# A minibinder against an ANTAR domain-containing protein

The target is an ANTAR domain-containing protein from Nitrospirota, possibly just one domain of it.

Target sequence: MKHELADEEKRMRKLRMVVDLTQAILLQADLTMREAFDLIKEARETALNLFPGKGDVFDLVYAPRFKRIISERFVIVGGRRDS

The site is mostly helical. Nonpolar target residues, including Met17, Val18, Leu21, Ile25, Leu39 and Leu50, lie between a basic group (Lys10, Arg13, Lys14) and an acidic one (Glu35, Asp38, Glu42). A loop contributes Ala29, Asp30 and Leu31. The 94-residue binder meets this surface mainly through helices 1 and 4.

Starting binder: SEEAARELKILQLLAGIPTAPSGVPGLTPEEAKARMKRAAEEFLREVDPEDVDPELLRKVREFRDEVSGMSLDEAKSRALSLVLLGFRKFAESD

Here is the predicted structure of the unmutated complex.
Amino acid sequence: MKHELADEEKRMRKLRMVVDLTQAILLQADLTMREAFDLIKEARETALNLFPGKGDVFDLVYAPRFKRIISERFVIVGGRRDS
Amino acid sequence: SEEAARELKILQLLAGIPTAPSGVPGLTPEEAKARMKRAAEEFLREVDPEDVDPELLRKVREFRDEVSGMSLDEAKSRALSLVLLGFRKFAESD
Repeated sequence: MKHELADEEKRMRKLRMVVDLTQAILLQADLTMREAFDLIKEARETALNLFPGKGDVFDLVYAPRFKRIISERFVIVGGRRDS
Repeated sequence: SEEAARELKILQLLAGIPTAPSGVPGLTPEEAKARMKRAAEEFLREVDPEDVDPELLRKVREFRDEVSGMSLDEAKSRALSLVLLGFRKFAESD
């Protein structure tokens, strides 16, 4: 029980590092839209390696943040709706 | 913890490679690639080779040596692929 909690805490720390660095790269690097989506996809796959079966949680909690950054940095056909 | 800080530093230095040209307007392709090369050199200088997955370490060394001969588009794609590999290896390091 303590061992499983410490292991889960380690996996959460790793996930936060990946998410934070993904955000930093999306904000700073000169990426094509395709490359930005590839980075988000890899971050999602990393999250699933750390927490199998929790893709729905990643999609609800973290993916909206990344997609908002995409909409702010890339022109989307049909106009922009928010930043 | 010291392990967490070391892991974060490694990932930050790795992420510095694709972001190295960021925030500097008007860079030529050669200047952008030189910044990415310098970031790769910094990664290799600052990390302990024993703390980095051998495949990732090899790929960063290859990027350092090859980036000058790449197009800027190829360099950007390869720099990002280093981060993608790093994330994968980081998740697997348990």

Every structure and outcome here comes from prediction, with no assay behind it. Each round alters the template, the best design so far. Substitutions come in pairs, so their individual effects can only be inferred.

## Helix 4 and the opposite rim

Round 1 changes binder valine 83 to glycine and phenylalanine 90 to histidine, both in helix 4. Val83 rests on target Ile25; Phe90 lies against target Lys14, Met17 and Val18, and its backbone hydrogen-bonds to Lys14. Predicted binding is weaker. Gly83 has no lasting contact, and His90 keeps only target Lys14. Both reduce nonpolar surface, and glycine may also loosen the helix.

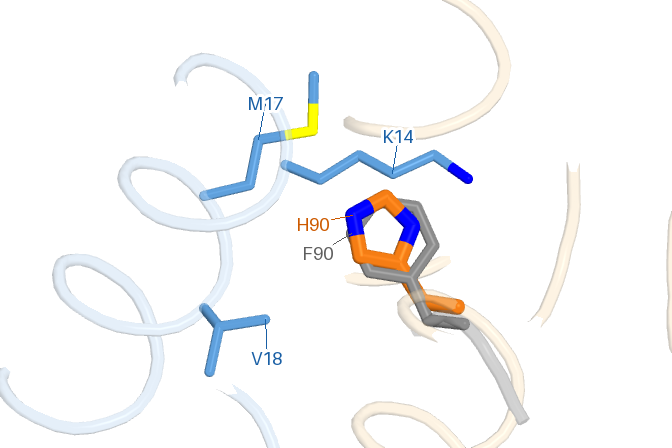
Phenylalanine 90 to histidine, with the old side chain gray, the new one orange, and target Lys14, Met17 and Val18 blue. Here and below, any dashes link polar atoms that lie close in one sampled model; the text follows the consensus of the predictions, so the two can differ.

Round 2 takes alanine 15, which touches target Ile25 from helix 1, to phenylalanine, and phenylalanine 90, on target Lys14, Met17 and Val18, to valine. The calculation disfavors the pair. Phe15 adds target Ala24, while Val90 retains only target Lys14. The ring may crowd helix 1, or branched valine may suit helix 4 poorly.

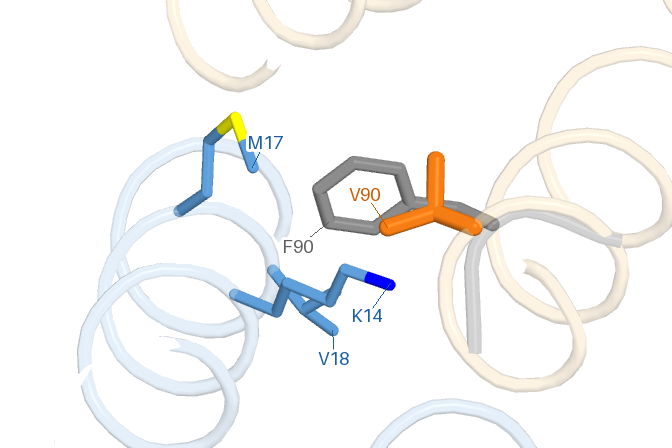
Phenylalanine 90 to valine, beside target Lys14, Met17 and Val18.

In round 3, serine 22 goes to leucine and lysine 76 to asparagine. Ser22, in a loop, hydrogen-bonds to the backbone of target Gln28; Lys76, in helix 4, forms a salt bridge with target Asp30. Predicted binding is far weaker. Leu22 still touches target Gln28, but Asn76 only grazes target Asp30 and Glu35. Both polar links vanish, and losing the serine hydroxyl may be especially costly.

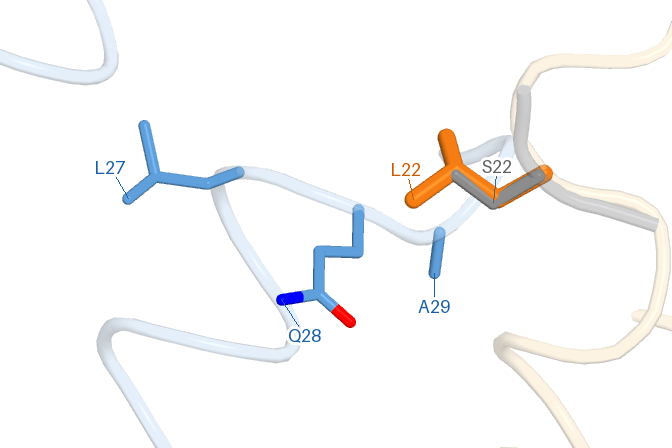
Serine 22 to leucine, beside target Leu27, Gln28 and Ala29.

## The tail and the acidic flank

Round 4 changes aspartate 73 to proline and aspartate 94 to proline. Asp73, in helix 4, has no stable target contact; terminal Asp94 pairs with target Lys10 but sits near target Asp7. The calculation favors this design, which becomes the template. Pro73 stays clear of the target, and Pro94 hydrogen-bonds to target Lys10 through its backbone. Relief of charge repulsion may outweigh the lost salt bridge.

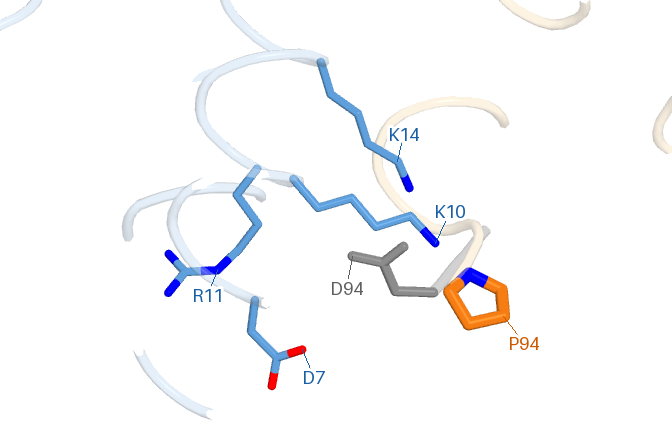
Aspartate 94 to proline, with target Asp7, Lys10, Arg11 and Lys14.

Round 5 takes proline 18 to leucine and leucine 84 to arginine. Pro18, in helix 1, only brushes target Ala29; Leu84, in helix 4, lies on target Leu39 and Glu42. Predicted binding is stronger, and both substitutions carry forward. Leu18 reaches target Leu31, while Arg84 contacts target Asp38 and forms a salt bridge with Glu42. Each plausibly matches its surroundings, one nonpolar and the other acidic.

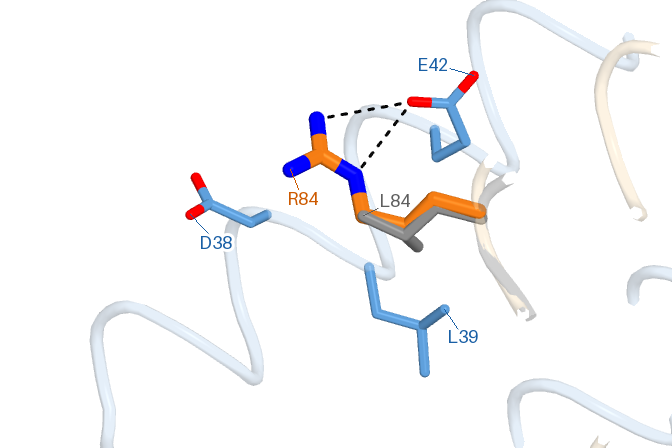
Leucine 84 to arginine, facing target Asp38, Leu39 and Glu42.

## The nonpolar face and its edges

Round 6 changes leucine 18, against target Leu31, to glutamate, and alanine 91, against target Leu50 from helix 4, to glycine. The result is weaker predicted binding. Glu18 touches target Ala29 instead, and Gly91 scarcely reaches the target. A carboxylate probably suits this nonpolar edge poorly, while glycine gives up a methyl group and some helix stability.

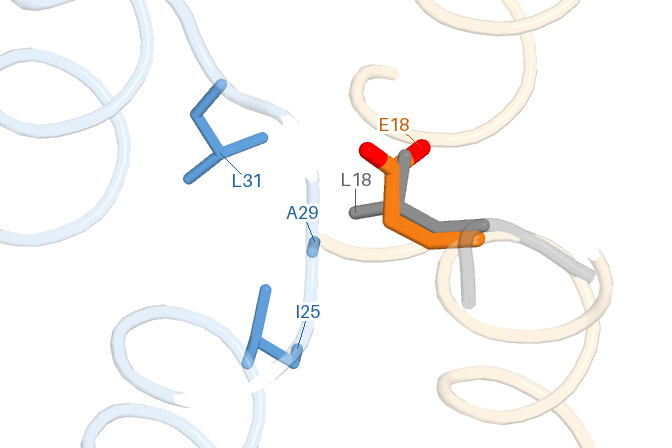
Leucine 18 to glutamate, near target Ile25, Ala29 and Leu31.

Round 7 makes lysine 76 to isoleucine and phenylalanine 90 to leucine. Lys76 now hydrogen-bonds to the backbone of target Asp30, and Phe90 still covers target Lys14, Met17 and Val18. The pair is favored by the calculation and joins the template. Ile76 makes only glancing contact, and Leu90 keeps just target Lys14, so local contacts do not explain the gain. The helices may settle better: binder Leu18 and Val83 gain target Ile25, and binder Phe87 gains target Ala43.

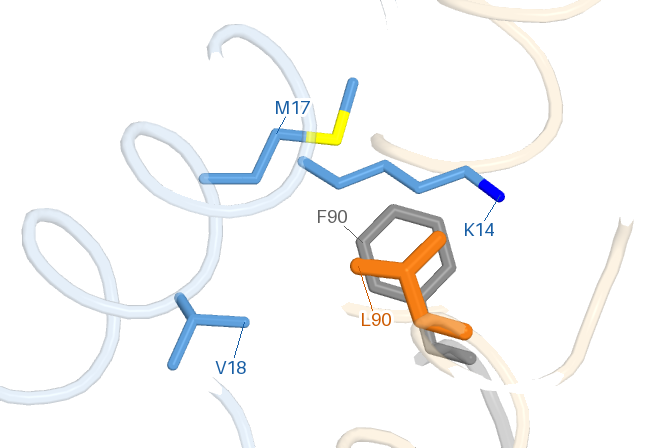
Phenylalanine 90 to leucine, beside target Lys14, Met17 and Val18.

In round 8, proline 73 goes to histidine and phenylalanine 87 to histidine. Pro73 skims target Glu35; Phe87, in helix 4, spans target Val18, Leu21, Leu39, Glu42, Ala43 and Thr46. Predicted binding weakens. His73 remains marginal, and His87 keeps only target Val18. The smaller, polar ring probably underfills this pocket.

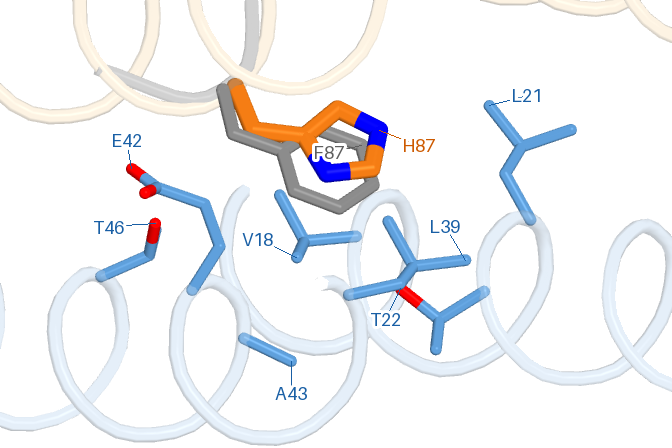
Phenylalanine 87 to histidine, among target Val18, Leu21, Leu39, Glu42, Ala43 and Thr46.

## Around target Glu42

Round 9 changes leucine 18 to serine and arginine 84 to lysine. Leu18 covers target Ile25, Ala29 and Leu31, and Arg84 pairs with target Glu42. Predicted binding is about the same, so the template stays. Ser18 makes little contact; Lys84 lies along target Asp38, Leu39 and Glu42 without a salt bridge. Binder Thr19 and Leu80 pick up target Ile25 and Leu31, respectively, perhaps compensating.

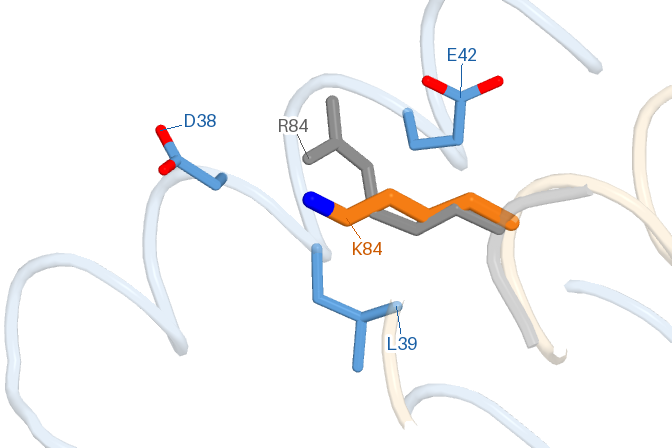
Arginine 84 to lysine, facing target Asp38, Leu39 and Glu42.

Round 10 takes isoleucine 76, just grazing target Asp30, Leu31 and Glu35, to threonine, and arginine 84, paired with target Glu42, to tyrosine. The calculation shows no clear preference. Thr76 is equally peripheral. Tyr84 rests on target Leu39 and Glu42 and hydrogen-bonds to the Leu39 backbone, suggesting that positive charge is optional here.

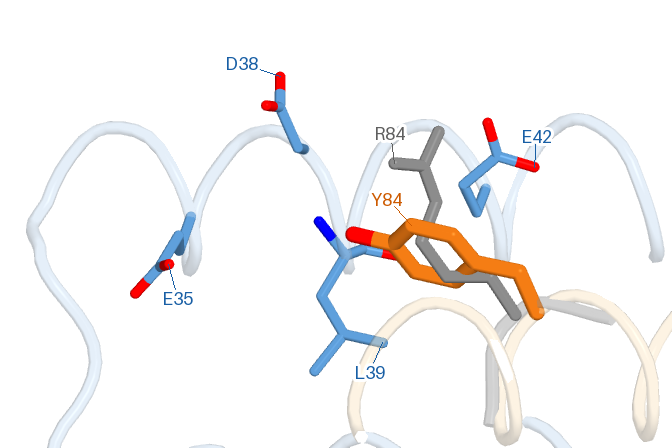
Arginine 84 to tyrosine, with target Glu35, Asp38, Leu39 and Glu42.

## Along the helix faces

Round 11 changes valine 83, on target Ile25, to alanine, and alanine 91, on target Leu50, to glutamate. This combination is disfavored by the calculation. Ala83 hardly reaches target Ile25. Glu91 leaves target Leu50 for Thr46 and a hydrogen bond to Asn49, which apparently cannot repay the lost nonpolar packing.

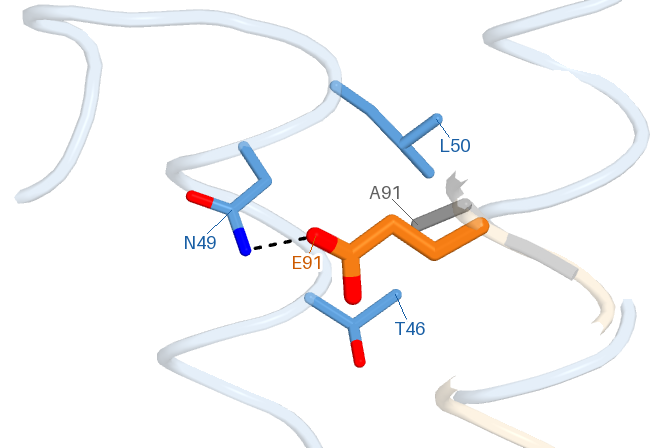
Alanine 91 to glutamate, near target Thr46, Asn49 and Leu50.

Round 12 combines glutamate 7 to arginine with arginine 84 to lysine. Glu7, in helix 1, touches target Met17 and forms a salt bridge with Arg13; Arg84 pairs with target Glu42. Predicted binding holds roughly level. Arg7 keeps target Met17 but approaches the like charge of Lys14, while Lys84 pairs with target Asp38. Added Met17 contact from binder Leu11 and Leu90 may offset the charge mismatch.

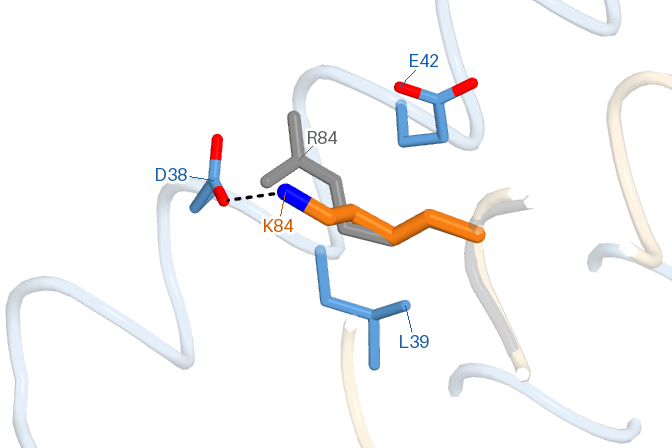
Arginine 84 to lysine, beside target Asp38, Leu39 and Glu42.

In round 13, leucine 18 goes to tyrosine and leucine 90 to aspartate. Leu18 contacts target Ile25, Ala29 and Leu31, and Leu90 lies against target Lys14. Predicted binding is much weaker. The complex cannot be modelled reliably, leaving the new contacts unknown. Tyrosine may be too bulky, or aspartate poorly suited to the nearby nonpolar surface.

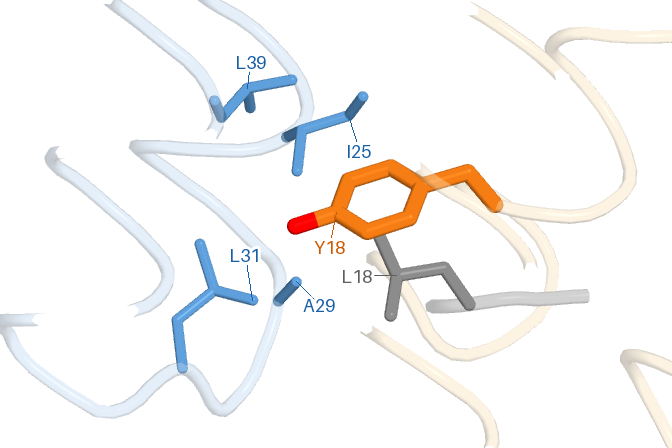
Leucine 18 to tyrosine, with target Ile25, Ala29, Leu31 and Leu39.

## The target Val18 pocket and its surroundings

Round 14 changes phenylalanine 87, in the pocket between target Val18 and Leu39, to glutamine, and leucine 90, on target Lys14, to glutamine. The calculation strongly disfavors them. Gln87 touches target Val18 and hydrogen-bonds to Thr22, while Gln90 keeps only its backbone bond to target Lys14. Flexible amides seem poor replacements for this hydrophobic bulk.

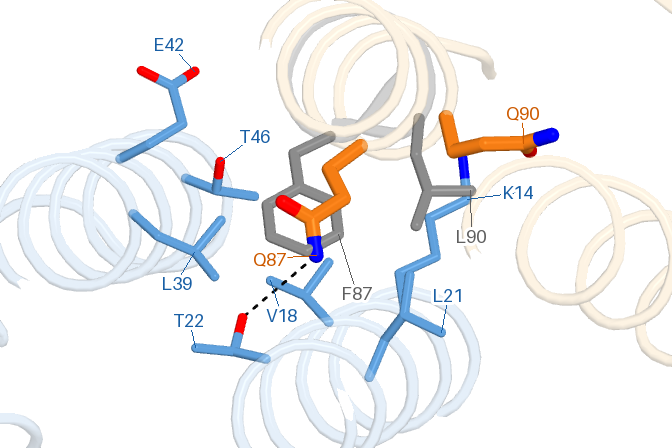
Phenylalanine 87 to glutamine and leucine 90 to glutamine, with target Lys14, Val18, Leu21, Thr22 and Leu39.

Round 15 takes serine 68, away from the interface in helix 3, to aspartate, and arginine 84, paired with target Glu42, to lysine. Little changes in predicted binding. Asp68 makes no stable contact, and Lys84 forms a salt bridge with target Asp38. Either acid appears an adequate partner.

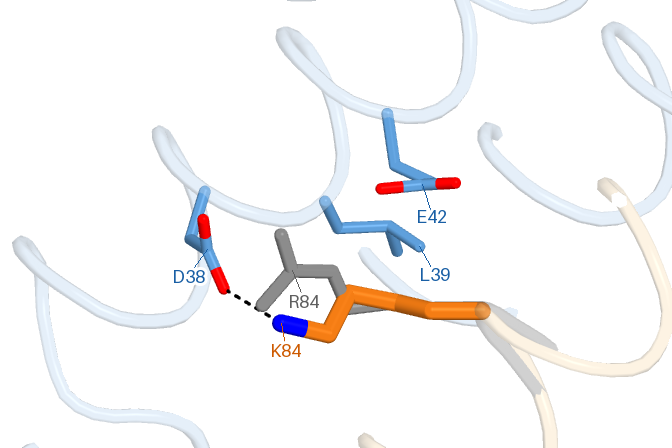
Arginine 84 to lysine, near target Asp38, Leu39 and Glu42.

Round 16 changes alanine 4, touching target Arg13 from helix 1, to serine, and phenylalanine 87, between target Val18 and Leu39, to tyrosine. Predicted binding is essentially unchanged. Ser4 hydrogen-bonds to target Arg13. Tyr87 preserves most of the pocket contacts and adds hydrogen bonds to target Thr22 and the Val18 backbone. The large ring probably matters more than its hydroxyl.

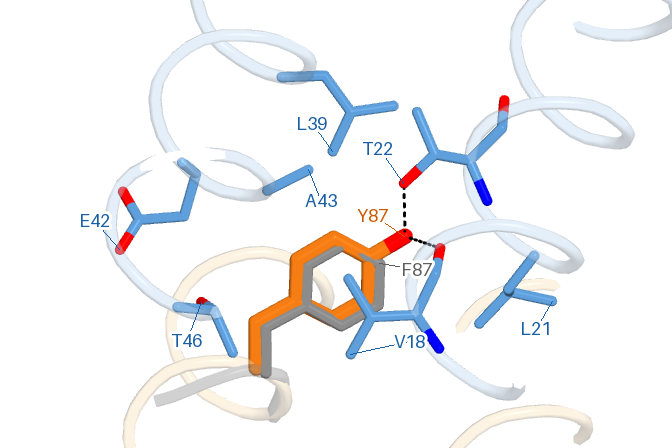
Phenylalanine 87 to tyrosine, among target Val18, Thr22, Leu39, Glu42, Ala43 and Thr46.

## What the target wants

The best design is the round 7 template, carrying Leu18, Pro73, Ile76, Arg84, Leu90 and Pro94. Its interface is confidently modelled, and its predicted binding is far stronger than the starting binder's.

Final binder: SEEAARELKILQLLAGILTAPSGVPGLTPEEAKARMKRAAEEFLREVDPEDVDPELLRKVREFRDEVSGMSLPEAISRALSLVRLGFRKLAESP

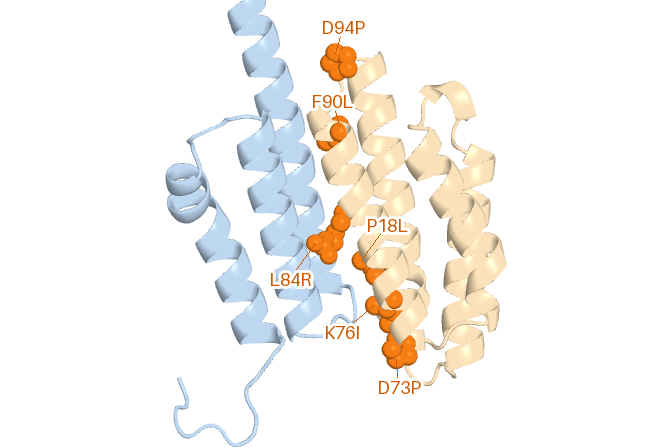
The whole final complex, with the target pale blue, the binder pale orange, and side chains that differ from the start as orange spheres.

The predictions favor a nonpolar helix 4 face built around phenylalanine or tyrosine at binder position 87. Around it, they favor Val83 on target Ile25, Leu90 on target Lys14 and Ala91 on target Leu50. Across the interface, favored designs keep binder Ala15 and the Ser22 hydrogen bond to target Gln28, with leucine at 18, although serine there is tolerated.

The edges look more permissive. Binder position 84 accepts arginine, lysine or tyrosine against the acidic flank, position 76 needs no charge, and an uncharged residue at 94 avoids repelling target Asp7.

With the caveat that every substitution had a partner, the predictions argue against shrinking binder position 83, placing histidine or glutamine at 87, putting polar residues or valine at 90, using glycine or glutamate at 91, and introducing glutamate or tyrosine at 18.